# Designing a minibinder against TusC

The target was the sulfurtransferase complex subunit TusC from Oceanospirillales.

Target sequence: MARSLCILTSKAPYGGLAAKEALDAALIGAAFDLQVSILFDGDGVYQLLGQQNPAALGQKTFSAPLPALELYGIERLLASRDALESRGITREQLCIEVELLSSEALAQHLNDTDIVLGF

Starting minibinder sequence: SKLSPEELRENQEKLLRMAKRGRNTEEIAELMVMFFLEAGDNEDIFENFKSSLGELPSEFLRSLKEKLEEEIKRADPKDRKRLERVYEAIAEAQ

Structure prediction before any mutation:
Amino acid sequence: MARSLCILTSKAPYGGLAAKEALDAALIGAAFDLQVSILFDGDGVYQLLGQQNPAALGQKTFSAPLPALELYGIERLLASRDALESRGITREQLCIEVELLSSEALAQHLNDTDIVLGF
Amino acid sequence: SKLSPEELRENQEKLLRMAKRGRNTEEIAELMVMFFLEAGDNEDIFENFKSSLGELPSEFLRSLKEKLEEEIKRADPKDRKRLERVYEAIAEAQ
């Protein structure tokens, strides 16, 4: 049975390397046939907002776009409901479909996962 | 998964960069063990790892040795030899 991997990504995009490294780790895990999920928590939920001008962001070509993650074998995209609510972010603002997890469901997911990497 | 030699090298370089930063040491060591299992008996991958040993943080190498020991105990003979070779390279560099 394949091991499961959850990438916990909690940093805002474009402020440093953490968000990119989280995405890279998820893609590496998927390439190794791990059951991969990505959990957006904390400021990481800002990664889920739509982009008005991809060229202005300059770094999109260094990582897979979020909408393409399912094509690369990422099984689940998850977001903390509390993190979204505390930042005033609504589901309509998200650029990709994600499952919203309550704090209890989040804890259960992490407890059920074989490998958790925090970025 | 059937990664091309180019894909294996790209993934190795990403893992090495992550290890050099010194964060999430135990988790990245786990991914590195899985990488060596995926890479098979690829000599270029092994030599590239050896050449990088001097740049890797001591804490990461300690964690990697521990994860290798754990996987070696349960690995089949082919995987065990591969992992033992990596383990010995780390021990020799220290």
């Amino acid at each position: 049975m394949a091991r499961s991997l959850c990438i916990l990504t909690s940093k805002a995009p474009y402020g440093g390397l953490a968000a990119k490294e989280a995405l890279d780790a998820a893609l590496i895990g998927a390439a190794f046939d791990l059951q991969v999920s990505i959990l957006f928590d904390g400021d990481g939920v800002y990664q889920l907002l739509g982009q008005q001008n991809p060229a202005a962001l300059g770094q999109k070509t260094f990582s897979a776009p979020l909408p393409a993650l399912e094509l690369y074998g990422i099984e689940r995209l998850l977001a903390s409901r509390d993190a979204l609510e505390s930042r005033g972010i609504t589901r309509e603002q998200l650029c990709i479909e994600v499952e919203l997890l309550s704090s209890e469901a989040l804890a259960q997911h992490l407890n059920d996962t074989d490998i958790v990497l925090g970025f | 998964s059937k990664l091309s030699p180019e894909e294996l090298r790209e993934n190795q370089e990403k893992l090495l960069r992550m290890a050099k930063r010194g964060r999430n040491t135990e988790e990245i060591a786990e991914l590195m063990v899985m990488f060596f299992l995926e890479a098979g008996d690829n000599e270029d991958i092994f030599e590239n790892f050896k050449s990088s040993l001097g740049e890797l943080p001591s804490e990461f190498l300690r964690s990697l040795k521990e994860k290798l020991e754990e996987e070696i105990k349960r690995a089949d003979p082919k995987d065990r030899k591969r992992l033992e070779r990596v383990y010995e390279a780390i021990a020799e560099a220290q």

All structures and effects on binding described here were computed, not measured, and reflect how a structure prediction model judged the interface.

## Binder helices 1 and 2 near target F32 and L117

The first variant combined the binder mutations M34I and A75V, and predicted affinity rose over the starting design. In helix 2, M34 had packed against target F32, L34 and I115. Isoleucine kept F32 and L34 but no longer reached I115, while binder K2 gained a salt bridge to target D33. Position 75, in a loop, made no lasting contact as alanine or valine.

A shorter, less flexible hydrophobic side chain may have suited position 34, but the mutations were not tested separately, so neither could be given the credit. Both were carried forward into the baseline, the best design so far.

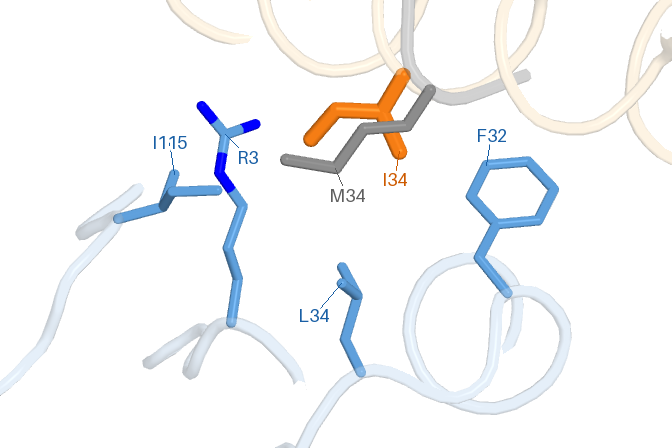
M34I is shown with target R3, F32, L34 and I115, with the old side chain in gray, the new one in orange and target residues in blue. The close-ups each come from a single predicted structure, whose polar contacts are dashed; some don't hold up in repeat predictions, and the text doesn't count them.

With L15F in binder helix 1, predicted affinity fell sharply. Leucine had rested on target I28, and phenylalanine touched both I28 and F32, while binder M18 lost its contact with target E21. Touching more of the target did not make a better interface. The rigid ring may have been too bulky for this space and disturbed the seating of the helix. L15 was kept.

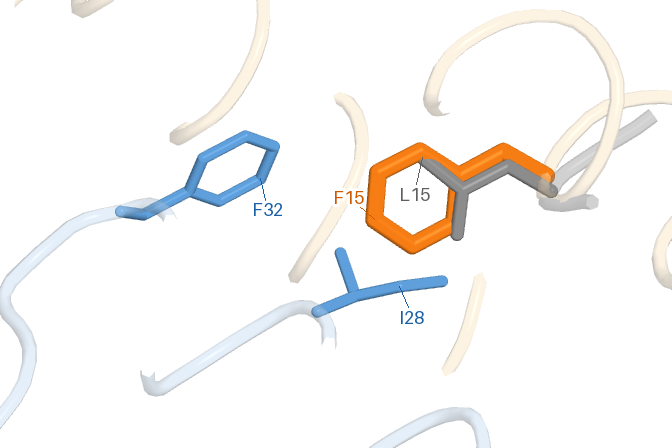
L15F is shown with target I28 and F32.

E27I, in binder helix 2, was strongly disfavored by the calculation. Glutamate had lain against L117 on a target strand, as a charged residue can through the nonpolar part of its side chain. With isoleucine, the model could not place the binder reliably, so there were no new contacts to interpret. Branching close to the backbone may have fitted poorly here, although that remained a guess. The baseline retained E27.

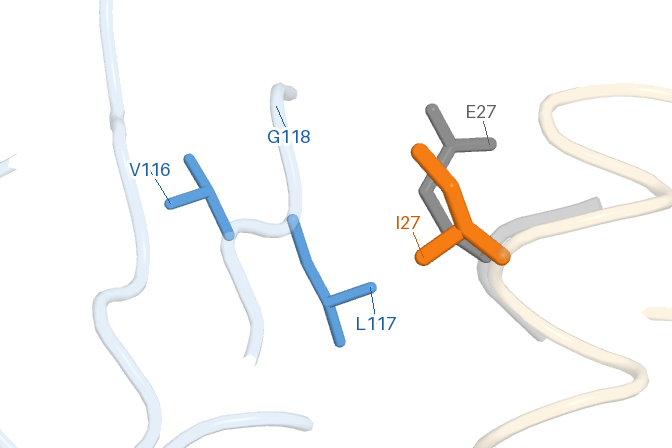
E27I is shown with target V116, L117 and G118.

The next variant paired L31E with F35V, also in helix 2, and was much less likely to bind, by the model. Binder L31 had packed against target A25, I28 and L117, and binder F35 against target F32. The variant yielded no trustworthy bound arrangement.

Both mutations offered a plausible cause. Glutamate put a charge among nonpolar groups, where shedding its water would be costly, and valine removed a broad aromatic surface. Their shares of the loss could not be separated, and both were discarded.

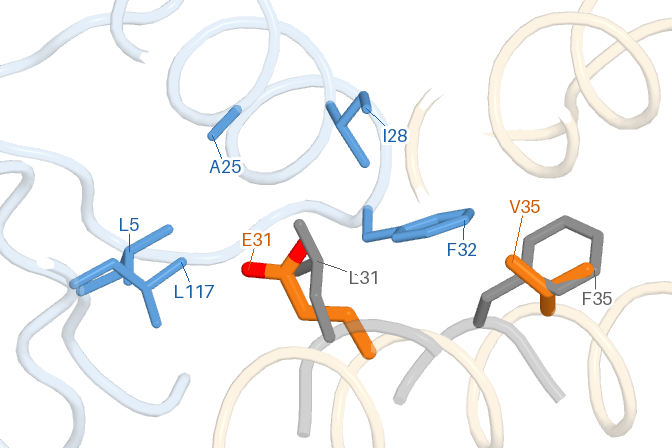
L31E and F35V are shown with target L5, A25, I28, F32 and L117.

## Either side of target F32

E38K reversed a charge in binder helix 2, and predicted binding was improved. Glutamate had packed on target F32, near the acidic D33. Lysine preserved that packing and added a salt bridge to D33, while the bridge from binder K2 disappeared. Elsewhere, binder N24, E27 and I34 gained contacts with target L117, I115 and R3, respectively, and binder M18 lost touch with target E21 and F119.

Lysine probably suited both parts of this site, with a hydrocarbon stem for the ring and a positive tip for the aspartate. K38 joined the baseline.

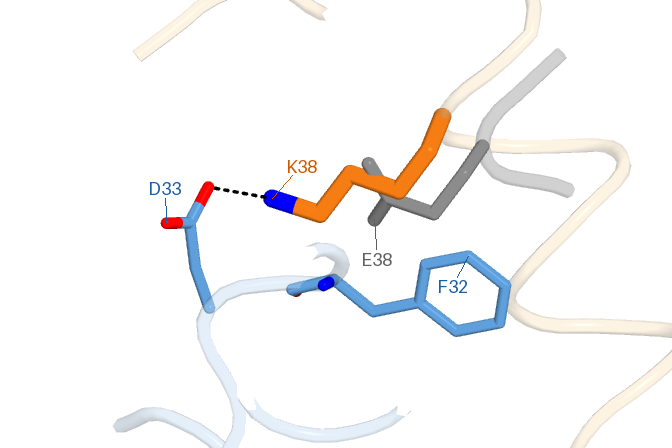
E38K is shown with target F32 and D33.

N11I, in binder helix 1, was favored by the calculation. Asparagine had contacted target I28, whereas isoleucine spanned I28 and F32. Binder L31 also came against F32, although binder L3, L15 and I34 lost contacts with target A31, F32 and R3, respectively. Replacing a polar amide with hydrocarbon likely gave this exposed hydrophobic surface a more suitable cover. I11 was carried forward.

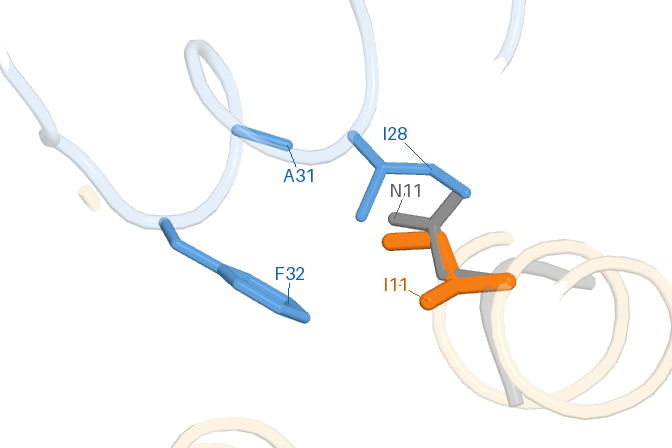
N11I is shown with target I28, A31 and F32.

## The target strand and its neighboring helix

Predicted binding was essentially unchanged by I28F in binder helix 2. The old and new side chains both packed on target L117. Nearby, binder M18 exchanged target A25 for E21 and F119, and binder L15 regained target F32. Position 28 apparently had room for a ring but drew no net benefit from it, so isoleucine stayed.

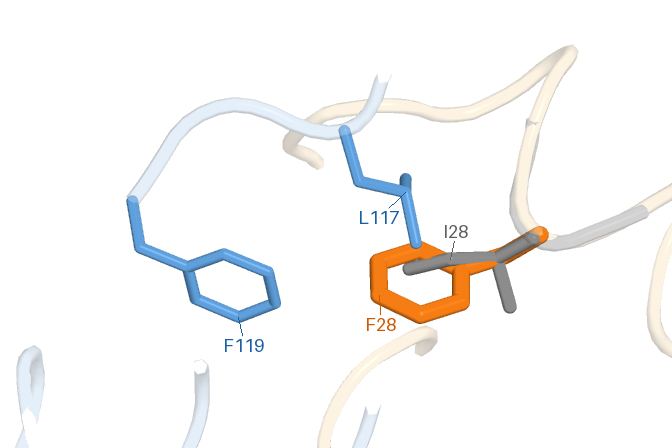
Binder I28F is shown with target L117 and F119.

M18L, in binder helix 1, left predicted affinity about level with the baseline. Methionine had packed on target A25, while leucine lay against E21 and F119, and binder L3 lost its contact with target F32. The two similarly sized hydrophobic residues seemed to offer different but comparable ways to cover this area. The mutation was not adopted.

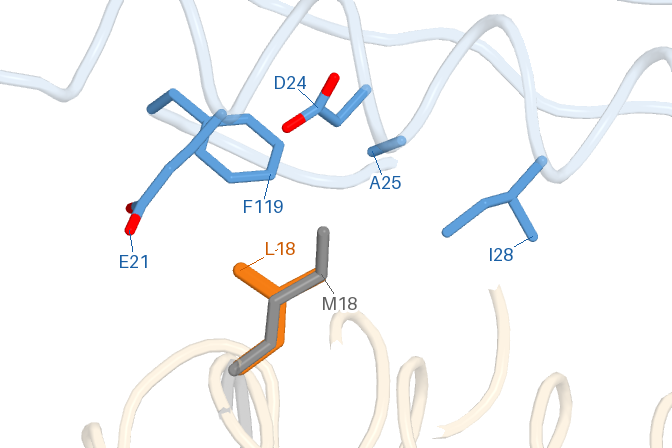
M18L is shown with target E21, D24, A25, I28 and F119.

Back in binder helix 2, E27G was neither favored nor disfavored by the calculation. Glutamate had packed on target I115 and L117, which glycine only grazed. Binder I34 regained target R3, and binder R21 stopped packing on target E21.

This result put E27I in perspective, although the baseline had changed in between. If the side chain could be removed at little predicted cost, the earlier loss more likely came from adding isoleucine than from losing glutamate. E27 remained.

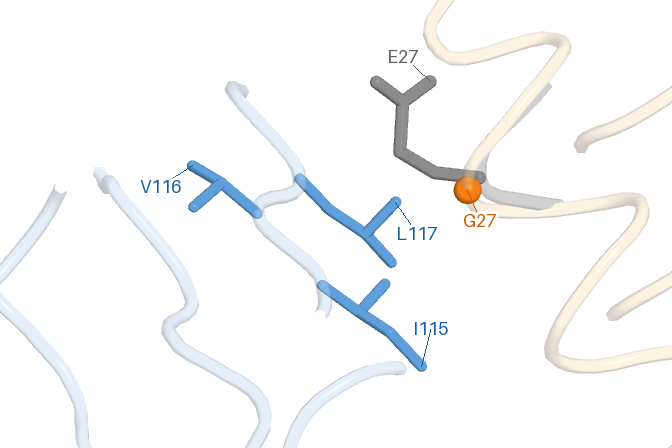
E27G is shown with target I115, V116 and L117.

## Binder helices 1, 3 and 4

When I11E and R74M were introduced together, predicted binding was greatly reduced. Binder I11 had covered target I28 and F32, but glutamate kept only F32, while binder L3 regained target A31. Position 74, in helix 4, had no persistent target contact before or after.

A charge on the hydrophobic patch was the likelier cause, consistent with the earlier preference for isoleucine over asparagine. This variant did not isolate I11E, however, and an indirect effect of R74M remained possible. Neither mutation was kept.

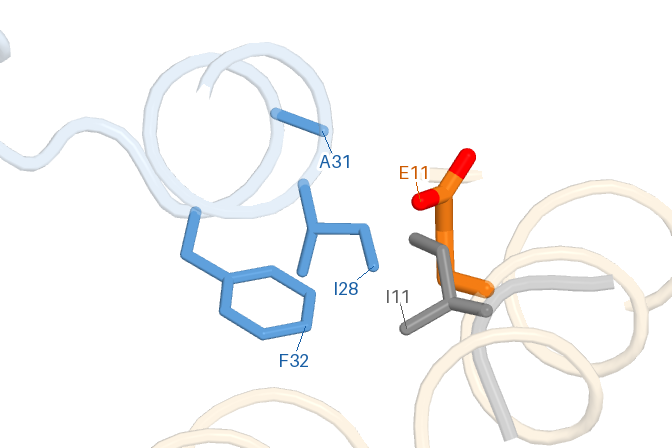
I11E is shown with target I28, A31 and F32.

With N48R in binder helix 3, the design was about as likely to bind as the baseline, by the model. Neither asparagine nor arginine made a stable contact with the target. The added charge apparently had no partner within reach, and N48 was retained.

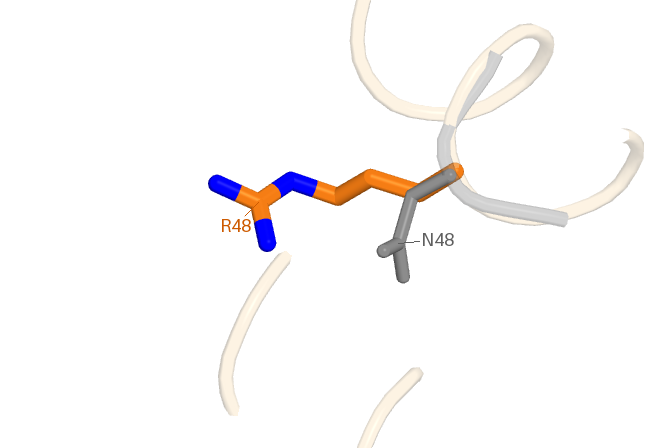
N48R is shown with no target residue close enough to be drawn.

A variant combining K14T in helix 1 with I28F in helix 2 showed no clear change in predicted affinity. Binder K14 had packed on target D24 and I28 and formed a salt bridge with D24. Threonine kept only the I28 contact. Binder F28 again packed on target L117, with the same shifts at binder L15 and M18 as before, and binder R21 lost its packing on target E21.

Since I28F alone had also been neutral, the K14 salt bridge appeared dispensable, at least alongside F28. Exposed ion pairs often contribute little because water competes for both charges. The baseline stayed as it was.

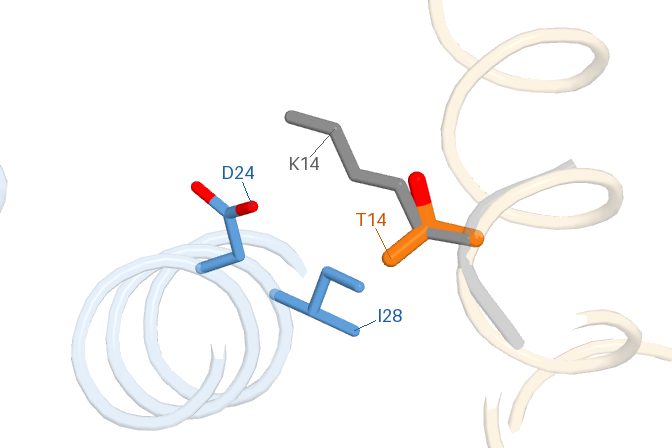
K14T is shown with target D24 and I28.

## Binder helix 4 and the loop after helix 1

E71M, in binder helix 4, left predicted binding essentially unchanged. E71 had paired with target R3 in the starting design but had no regular partner in the current baseline. Methionine reached target M1. Chain ends are often mobile, which may explain why this hydrophobic contact added nothing discernible. It was not carried forward.

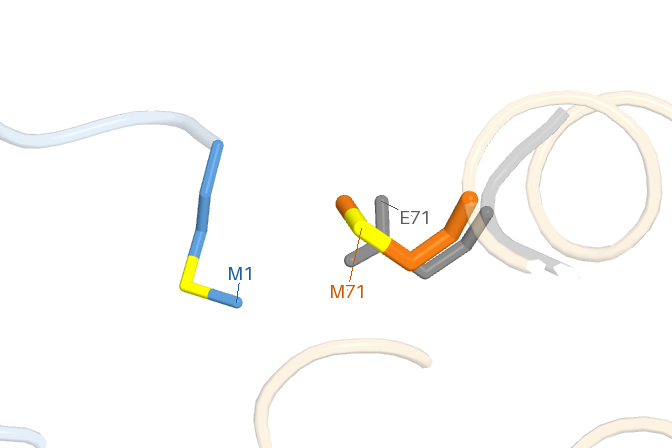
E71M is shown with target M1.

Predicted affinity also held steady with E71R. Unlike the baseline glutamate, arginine packed on target M1, as methionine had. Acidic, nonpolar and basic residues thus fared alike, suggesting that the interface depended little on position 71. Glutamate was kept.

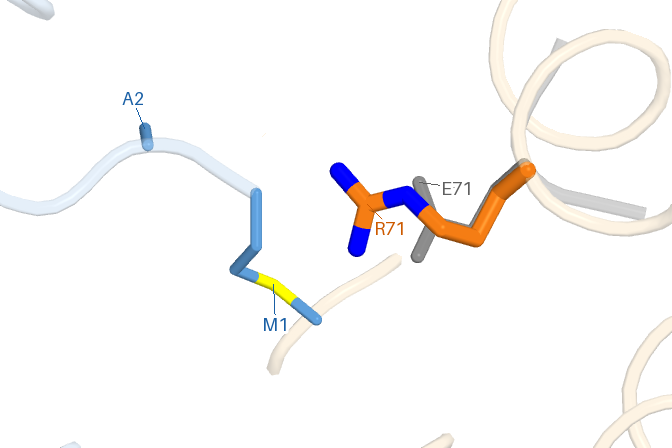
E71R is shown with target M1 and A2.

The calculation was indifferent to R23D, in the binder loop after helix 1. R23 had formed a salt bridge with target E21 in the starting design, but by now it only brushed target F119. Aspartate made no lasting contact. There was apparently little left to lose by reversing this charge, and R23 stayed.

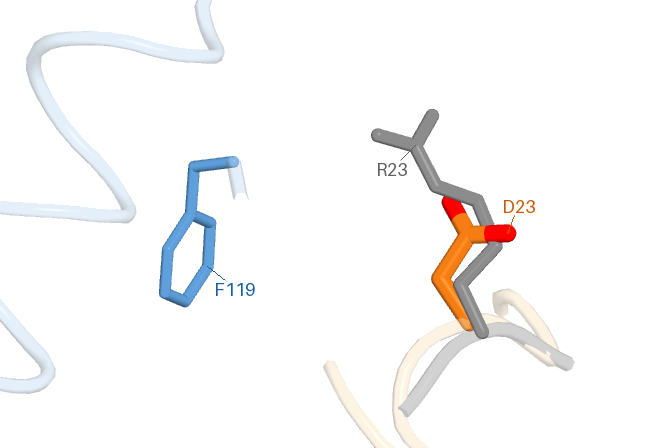
R23D is shown with target F119.

R74Y, in binder helix 4, produced no appreciable change in predicted binding. Neither side chain consistently touched the target, although binder R21 again lost its packing on target E21. Tolerance of tyrosine showed that the arginine was not required, which pointed further toward I11E as the cause of the earlier loss without proving it. R74Y was not adopted.

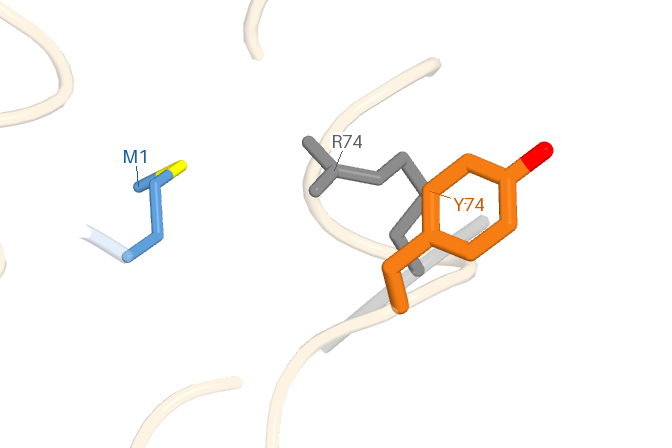
R74Y is shown with target M1.

## The assembled interface

The best design overall carried N11I, M34I, E38K and A75V. Its predicted binding was much improved over the start, and its interface was modelled with confidence.

Final sequence: SKLSPEELREIQEKLLRMAKRGRNTEEIAELMVIFFLKAGDNEDIFENFKSSLGELPSEFLRSLKEKLEEEIKRVDPKDRKRLERVYEAIAEAQ

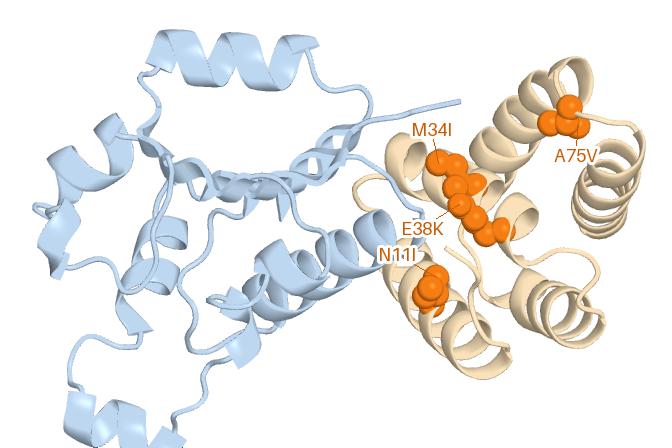
The whole final complex is shown with the target in pale blue, the binder in pale orange and the side chains that differ from the start as orange spheres.

The predictions favored a close hydrophobic cover over target I28 and F32, supplied by binder I11 and L15 in helix 1 and L31, I34 and F35 in helix 2. Position 11 did best with a nonpolar side chain, and position 15 with leucine rather than a larger ring. The evidence for L31, I34 and F35 came only from paired mutations. At the edge of this patch, the predictions favored lysine at binder position 38, where it could pack on target F32, hydrogen-bond to its backbone and pair with D33.

Along the target strand from I115 to G118, binder N24 made a hydrogen bond to the backbone, and binder E27, I28 and E30 supplied packing. Binder positions 18 and 28 accepted the alternative hydrophobic residues tried, while the charge changes at 14, 23, 48 and 71, and tyrosine at 74, made little predicted difference. The calculations argued against phenylalanine at binder position 15 and isoleucine at 27 and, less directly, against acidic residues at 11 or 31 and a smaller side chain at 35.